Client: My target is a DUF4397 domain-containing protein, and I have a 69-residue minibinder for it.

Target sequence: MADLTPVSAPIDGGRPDLGAAAVAAAGGGDTAPVGPGLFFYLNNGSGGTVTATFATPGTVKGLDVENATLVVPAGKHGILPLASVFRGANGRAAITYSAVTTVTVAVVQMGT

Starting binder: SNEEDKEEIMEQFKEFLYAIIKQKAGGSMSEEEIRAEVEKKIDVLESVMEEEGLNAAMNAFTDFVNEYS

A model of the two together, with the target as the first chain:
């Protein structure tokens, strides 16, 4: 399990190479900060579909808020906002993966 | 509340889409044109969120991001 740290993705004049800072997805899952301008990036370099699941602990009252999933087909990438709805007891989002072989991930900070 | 969470997510979609559409345009689109394209995508995402839920909206968002990658 890894505590992912944000990397900057400057847009104007920058090279938003989302994959350059990506690290191997941890088999036990990862945690990430949440907040404005923070996004989770997943590159699926495997031959099968990979699903990242984001715990949604803010379902204290609602049974209609399911865990969010990011479904990434083989050879593609996905991105998902790290919104406050994913903030767990430790202040971070918790992410688990259906598979981690050749899967890389990053937390990207957009804007300033 | 559910509505505050939805608004937060929609604003984050908008911020990210603006950034990638502007990057992809490389100066070929005016601010007005970029904002119009963003609003078009946001209208779709809002409808998906309302009709199909958060997961569907998140996956539609990532599909749009792939379009500009």

What is the site like?

Consultant: It spans several strands, nearby loops and a short helix. Binder helices 1 and 3 cover a hydrophobic patch around target Phe39, Ile79, Leu80 and Pro81, and form hydrogen bonds mostly with the target's backbone. Every structure and outcome here is computed, with nothing measured in a lab.

Client: On helix 1, Phe16 rests against target Phe39, Ile79 and Met110. Is the variant with tryptophan in place of Phe16 a stronger binder?

Consultant: No, it is predicted to be far weaker, and no reliable complex emerges. The larger ring probably doesn't fit among those side chains. The starting design remains the template, meaning the best so far, on which each variant is built.

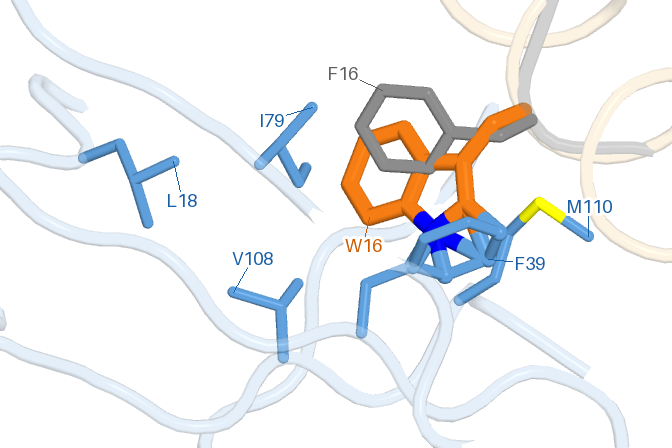
Tryptophan in place of Phe16 near target Phe39, Ile79 and Met110, with the old side chain gray, the new one orange and target residues blue. Each close-up shows one of several predicted models, with close polar atoms joined by dashes; only those that persist from model to model count as bonds in the text.

Client: Glu11, on helix 1, has no lasting contact with the target. Does serine in its place retain, exceed or fall short of the template's binding?

Consultant: It retains it, as modelled. Serine finds no steady partner either, so despite a few contact shifts elsewhere, this side chain seems to matter little.

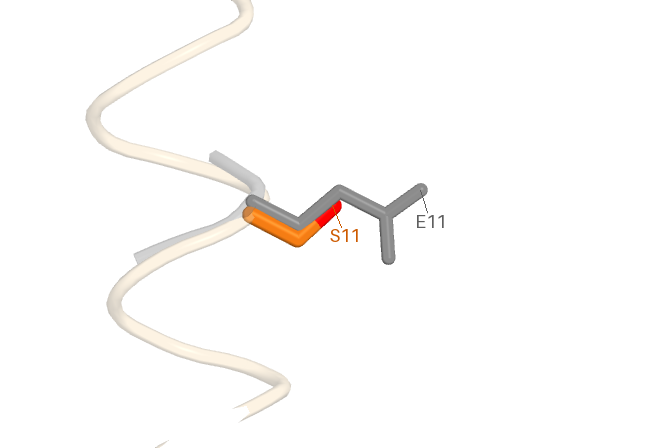
Serine in place of Glu11, with no target residue near enough to draw.

Client: Take serine in place of Glu8, isoleucine in place of Gln23 and tryptophan in place of Thr62. On helix 1, Glu8 hydrogen-bonds to target Ser84 and Gln23 touches target Pro16; on helix 3, Thr62 bonds to the backbone of target Ile79. If built, would this beat the template?

Consultant: Probably not; it is predicted to fall far short, with no trustworthy placement. Lost hydrogen bonds or tryptophan's bulk could be responsible, but the swaps can't be separated.

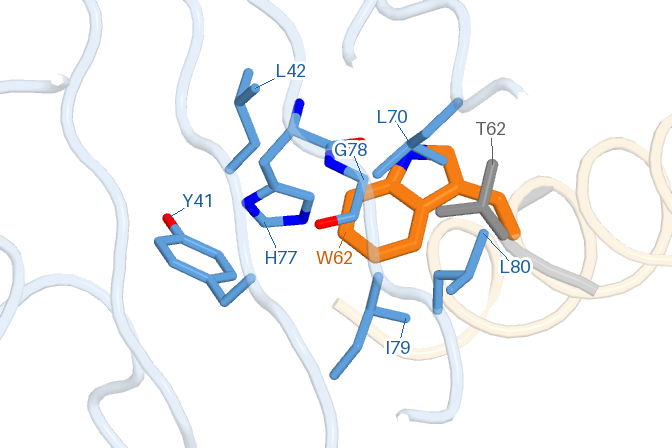
Tryptophan in place of Thr62, laid onto the earlier design's pose, near target Leu70, Gly78 and Ile79.

Client: Gln12, on helix 1, bonds to the backbone of target Gly35 and touches target Phe39, Pro81 and Ala83. Can asparagine in its place be regarded as beneficial?

Consultant: No, it is predicted to be severely detrimental, leaving the binder's position uncertain. The shorter side chain may hold its amide where it finds no partner.

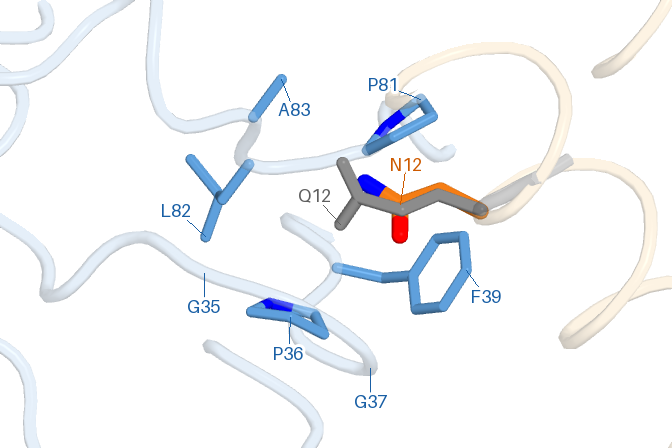
Asparagine in place of Gln12, near target Gly35, Phe39 and Pro81.

Client: Glu15, on helix 1, only grazes target Gly37. Does leucine in place of Glu15 make a stronger binder?

Consultant: Yes, stronger in the prediction, and this becomes the template. Leucine also just grazes that glycine, and contacts elsewhere are both gained and lost, so they don't explain the result. Removing a charge near the hydrophobic patch, or favoring the helix, may help.

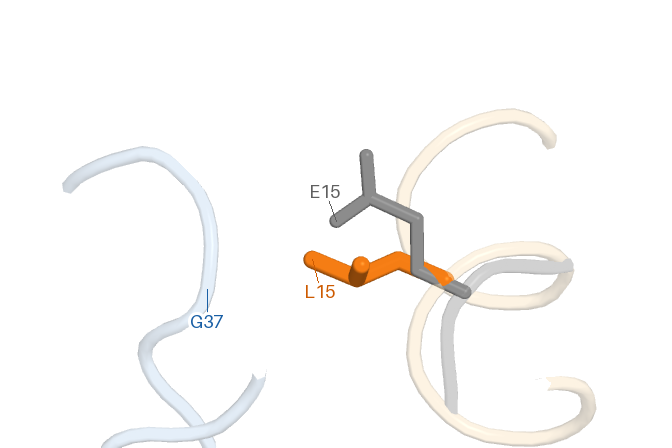
Leucine in place of Glu15, beside target Gly37.

Client: Now take serine in place of Gln12, phenylalanine in place of Met58 and glutamine in place of Thr62. Gln12 currently bonds to the backbone of target Gly35 and Gly37, Met58 on helix 3 touches target Leu80, and Thr62 bonds to target Ile79. Does this retain, exceed or fall short of the template's binding?

Consultant: It is predicted to exceed it, and all three swaps carry forward. Ser12 and Gln62 keep the backbone bonds to target Gly37 and Ile79 respectively, while Phe58 spreads across target Ala68, Leu80, Pro81 and Phe86. Fuller hydrophobic packing is a plausible reason, though this variant can't credit any one swap.

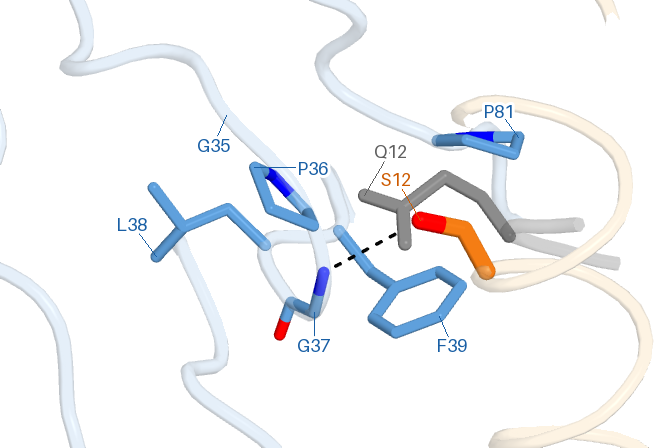
Serine in place of Gln12, near target Gly35, Gly37, Phe39 and Pro81.

Client: Gln62 lies against target Gly78 as well as bonding to target Ile79. With threonine back in its place, would the variant beat the template?

Consultant: Probably not; it is expected to fall short. Threonine keeps the bond but loses the glycine contact, and binder Ser12 loses its bond to target Gly37. Glutamine seems to fit this strand better than the branched threonine.

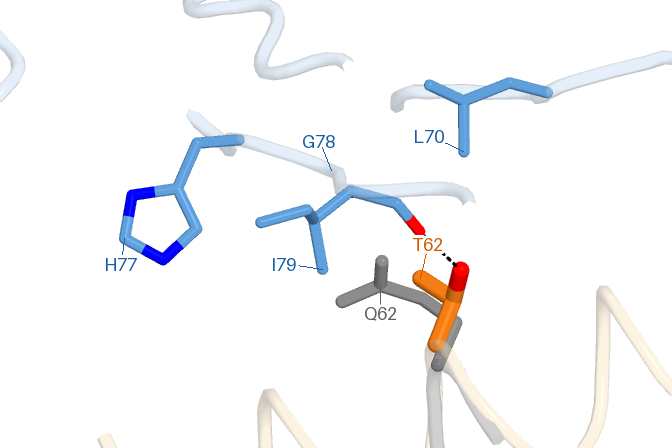
Threonine in place of Gln62, near target Leu70, Gly78 and Ile79.

Client: Asn55, on helix 3, bonds to the backbone of target Asn67 and touches target Ala68. Can glutamine in place of Asn55 be considered beneficial?

Consultant: Yes, it is beneficial as computed, and it joins the template. Gln55 bonds to the backbone of target Thr69 instead. Its extra carbon probably lets the amide meet the strand at a better angle.

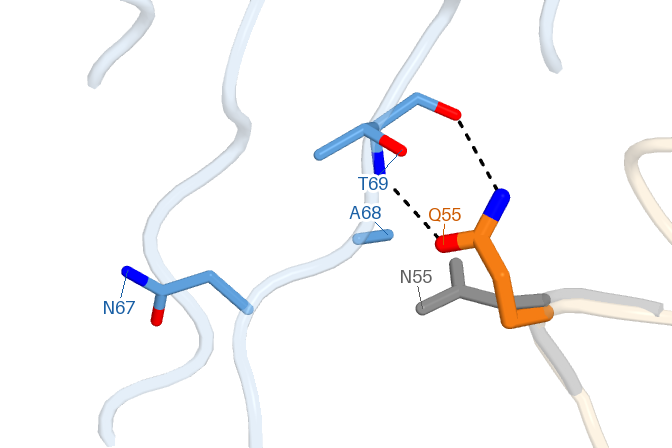
Glutamine in place of Asn55, near target Asn67, Ala68 and Thr69.

Client: Ser69, at the binder's tail, brushes target His77. Is the variant with glutamine in its place a stronger binder?

Consultant: No, it is predicted to bind about as well, so the template stands. Glutamine's contact is just as faint, perhaps because a chain end is too mobile to hold it.

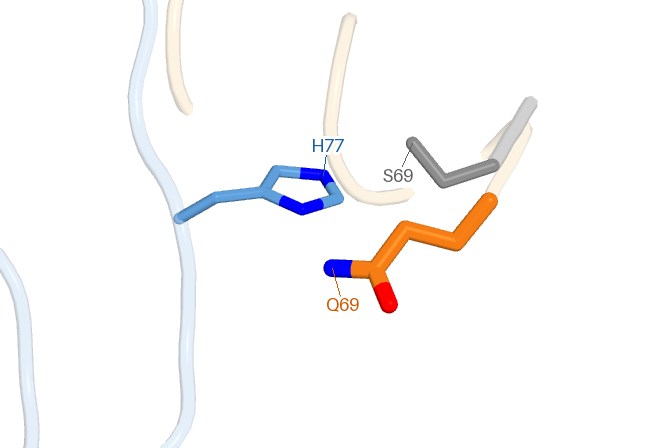
Glutamine in place of Ser69, beside target His77.

Client: Leu54, on helix 3, scarcely reaches target Val85. Does methionine in place of Leu54 retain, exceed or fall short of the template's binding?

Consultant: It retains it in the prediction, and isn't carried forward. Methionine does settle against that valine, but extra packing at this edge apparently adds little.

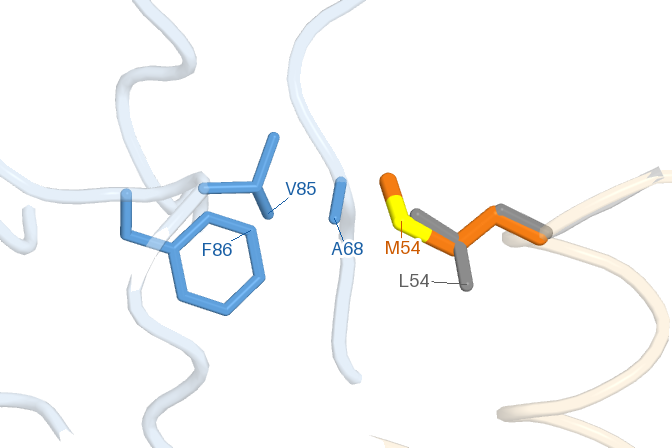
Methionine in place of Leu54, near target Ala68, Val85 and Phe86.

Client: Consider histidine in place of Asp5, phenylalanine in place of Tyr18 and methionine in place of Gln62. The first two, on helix 1, touch target Val85 and Ile11 respectively; in this template, Gln62 bonds to the backbone of target Val71. Would that variant beat the template?

Consultant: Probably not; it is modelled as weaker. His5 adds contact with target Ser84, and Phe18 stays on target Ile11. Met62 lies against target Gly78 and Ile79 but loses the hydrogen bond. That may be the cost, though the other swaps could contribute.

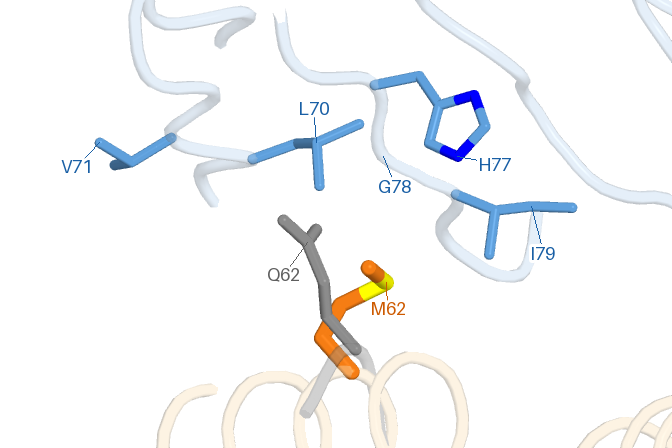
Methionine in place of Gln62, near target Val71, Gly78 and Ile79.

Client: Glu8 touches target Gly35 and Pro36, and bonds to both the backbone and side chain of target Ser84. Can aspartate in place of Glu8 be regarded as beneficial?

Consultant: No, it is predicted to be highly detrimental. Aspartate keeps only the bond to the serine's side chain. Since the charge is unchanged, glutamate's longer reach seems to be what matters.

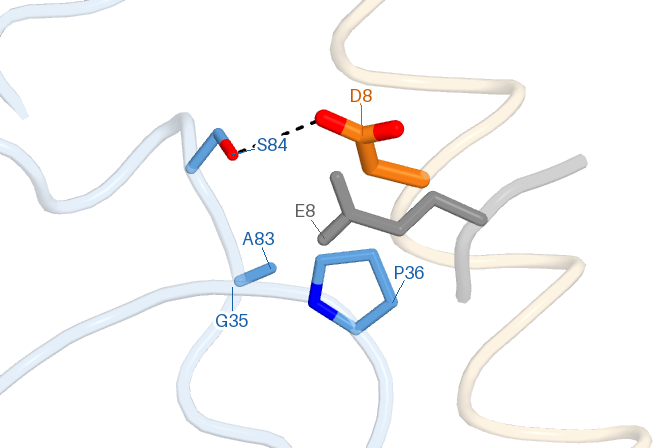
Aspartate in place of Glu8, near target Gly35, Pro36 and Ser84.

Client: Suppose aspartate in place of Glu8 comes with arginine in place of Gln55 and lysine in place of Gln62. The old residues bond to target Ser84, Thr69 and Val71 respectively. Is that a stronger binder?

Consultant: No, it is computed to be much weaker, with no dependable bound arrangement. Aspartate was very damaging alone, so the effect of the two positive charges can't be read from this.

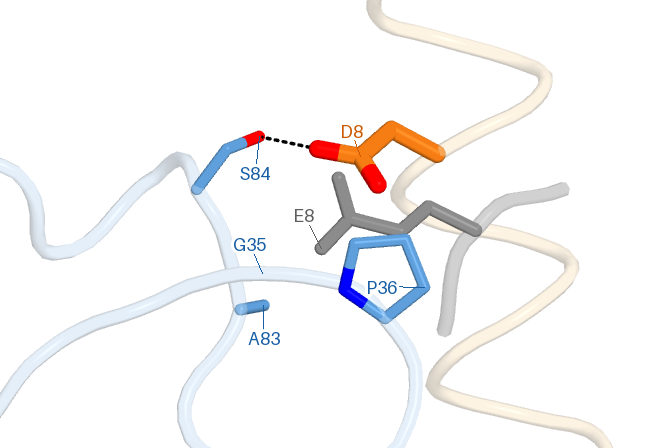
Aspartate in place of Glu8 in the combined variant, near target Pro36, Ala83 and Ser84.

Client: What about asparagine in place of Gln62, the partner of target Val71? Does it retain, exceed or fall short of the template's binding?

Consultant: It is expected to retain it, and glutamine stays. Asn62 bonds to the backbone of target Ile79 instead. Threonine made that bond too yet fared worse, which suggests that the position prefers an amide, of either length.

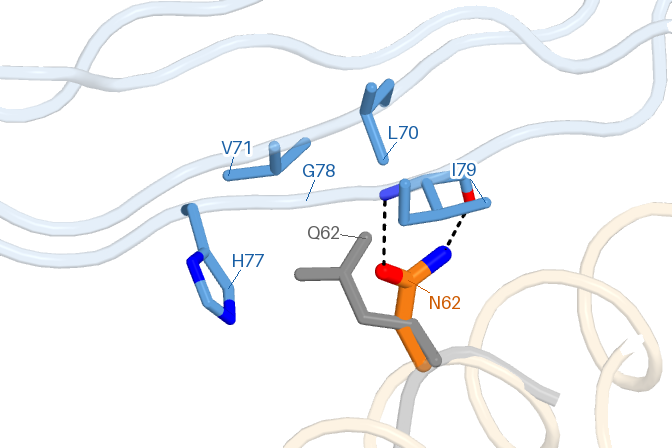
Asparagine in place of Gln62, near target Val71, Gly78 and Ile79.

Client: Take methionine in place of Ser12, methionine in place of Phe58 and threonine in place of Gln62. Ser12 and Gln62 bond to target Gly37 and Val71, and Phe58 covers target Ala68, Leu80, Pro81 and Phe86. If built, would it beat the template?

Consultant: Probably not; the prediction has it falling short. Met12 trades its hydrogen bond for wider packing around target Pro81, Met58 reaches only target Leu80, and Thr62 bonds to target Ile79. Threonine was unfavorable alone, and the other losses may add to that.

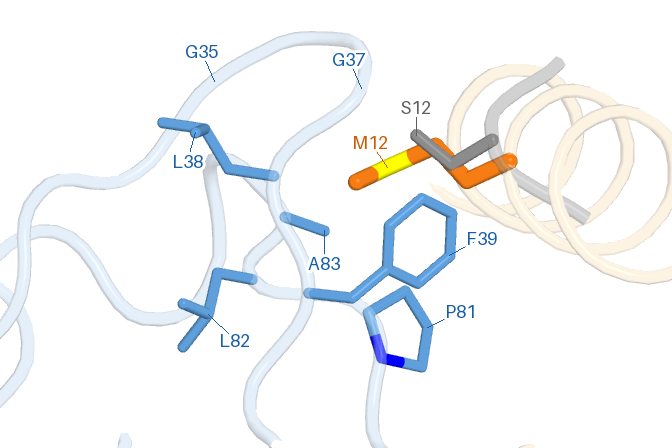
Methionine in place of Ser12, near target Gly37, Phe39, Pro81 and Ala83.

Client: Can valine in place of Phe58, on that patch around target Leu80, be counted as beneficial?

Consultant: No, it is modelled as very detrimental. Valine touches only target Leu80, probably being too short to span the patch. Its branching near the backbone also suits a helix poorly.

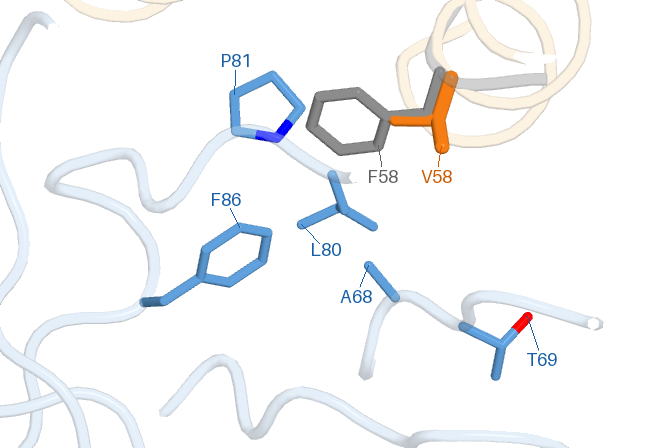
Valine in place of Phe58, near target Ala68, Leu80, Pro81 and Phe86.

Client: Back to Glu8 and its bonds to target Ser84: does arginine in its place give a stronger binder?

Consultant: No, a far weaker one is predicted, with no convincing docked position. Arginine reverses the charge and donates hydrogen bonds where glutamate accepts them, so it presumably can't hold the serine the same way.

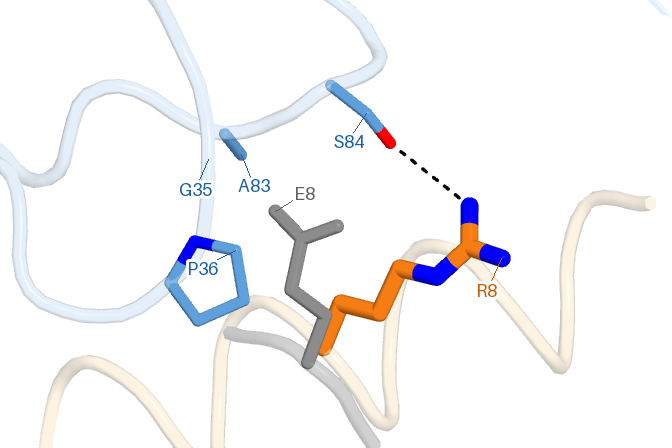
Arginine in place of Glu8, near target Gly35, Pro36 and Ser84.

Client: And threonine in place of Phe58, whose ring meets target Ala68, Leu80, Pro81 and Phe86? Does it retain, exceed or fall short of the template's binding?

Consultant: It falls far short, as computed. Like valine, it keeps only target Leu80. The two share a shape, so lost coverage seems a likelier cause than threonine's polarity.

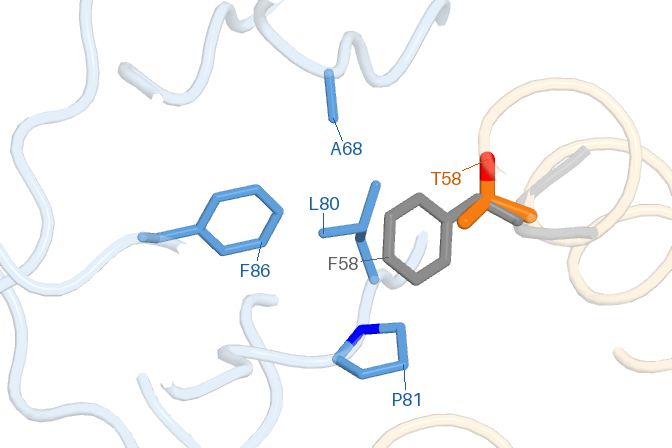
Threonine in place of Phe58, near target Ala68, Leu80, Pro81 and Phe86.

Client: Consider phenylalanine in place of Ser12, isoleucine in place of Phe13 and tyrosine in place of Phe58. Ser12 meets target Gly37 and Phe39, neighboring Phe13 leans on target Pro81, and Phe58 covers the same hydrophobic patch. Would this beat the template?

Consultant: Probably not; it is predicted to fall far short, without a credible complex. A ring replacing serine could crowd the target's loop, or tyrosine could bury a hydroxyl, but no swap is isolated.

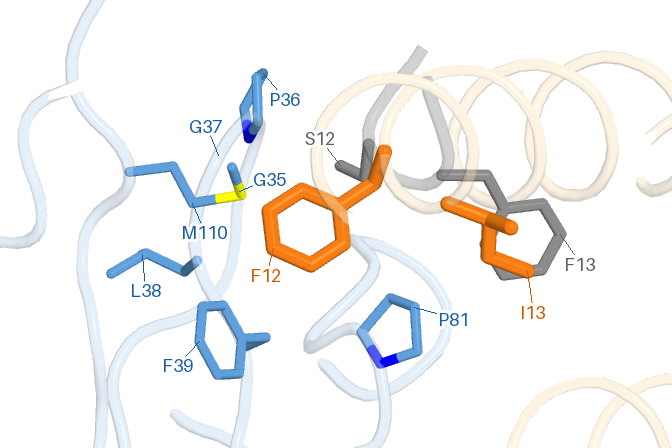
Phenylalanine in place of Ser12 and isoleucine in place of Phe13, near target Gly37, Phe39 and Pro81.

Client: Which design comes out best overall?

Consultant: The template carrying Ser12, Leu15, Gln55, Phe58 and Gln62. It is predicted to bind far better than the starting design, with a confidently modelled interface.

Final binder: SNEEDKEEIMESFKLFLYAIIKQKAGGSMSEEEIRAEVEKKIDVLESVMEEEGLQAAFNAFQDFVNEYS

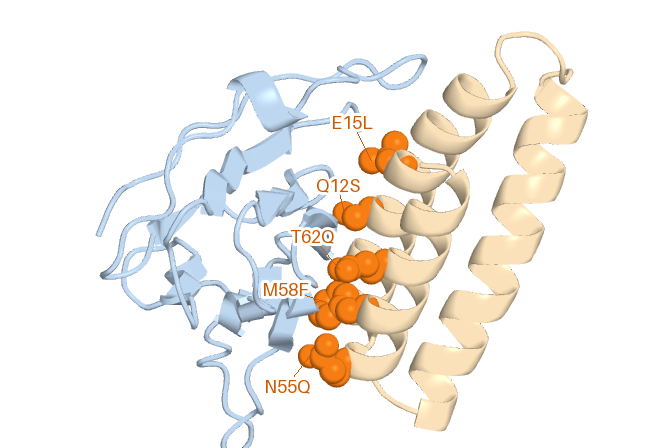
The whole final complex, with the target pale blue, the binder pale orange and side chains that differ from the start as orange spheres.

Client: So what does this target want from a binder?

Consultant: The predictions favor a hydrophobic center bordered by hydrogen bonds to the target's backbone. In the center, they favor phenylalanine at binder position 16, against target Phe39, Ile79 and Met110, and at 58, across target Ala68, Leu80, Pro81 and Phe86. Binder Phe13, Phe61 and Val65 add packing, though none is varied alone.

Around that center, they favor binder Glu8 reaching target Ser84, Gln55 reaching target Thr69, and an amide at binder position 62. Leucine is preferred to glutamate at binder position 15. Binder Ser12 suits the loop at target Gly37, though its support comes only from combined swaps.

On the binder, they argue against shortening Glu8 or reversing its charge, and against asparagine at 12, tryptophan at 16, small branched residues at 58 and threonine at 62. The swaps at peripheral positions 11, 54 and 69 make little predicted difference.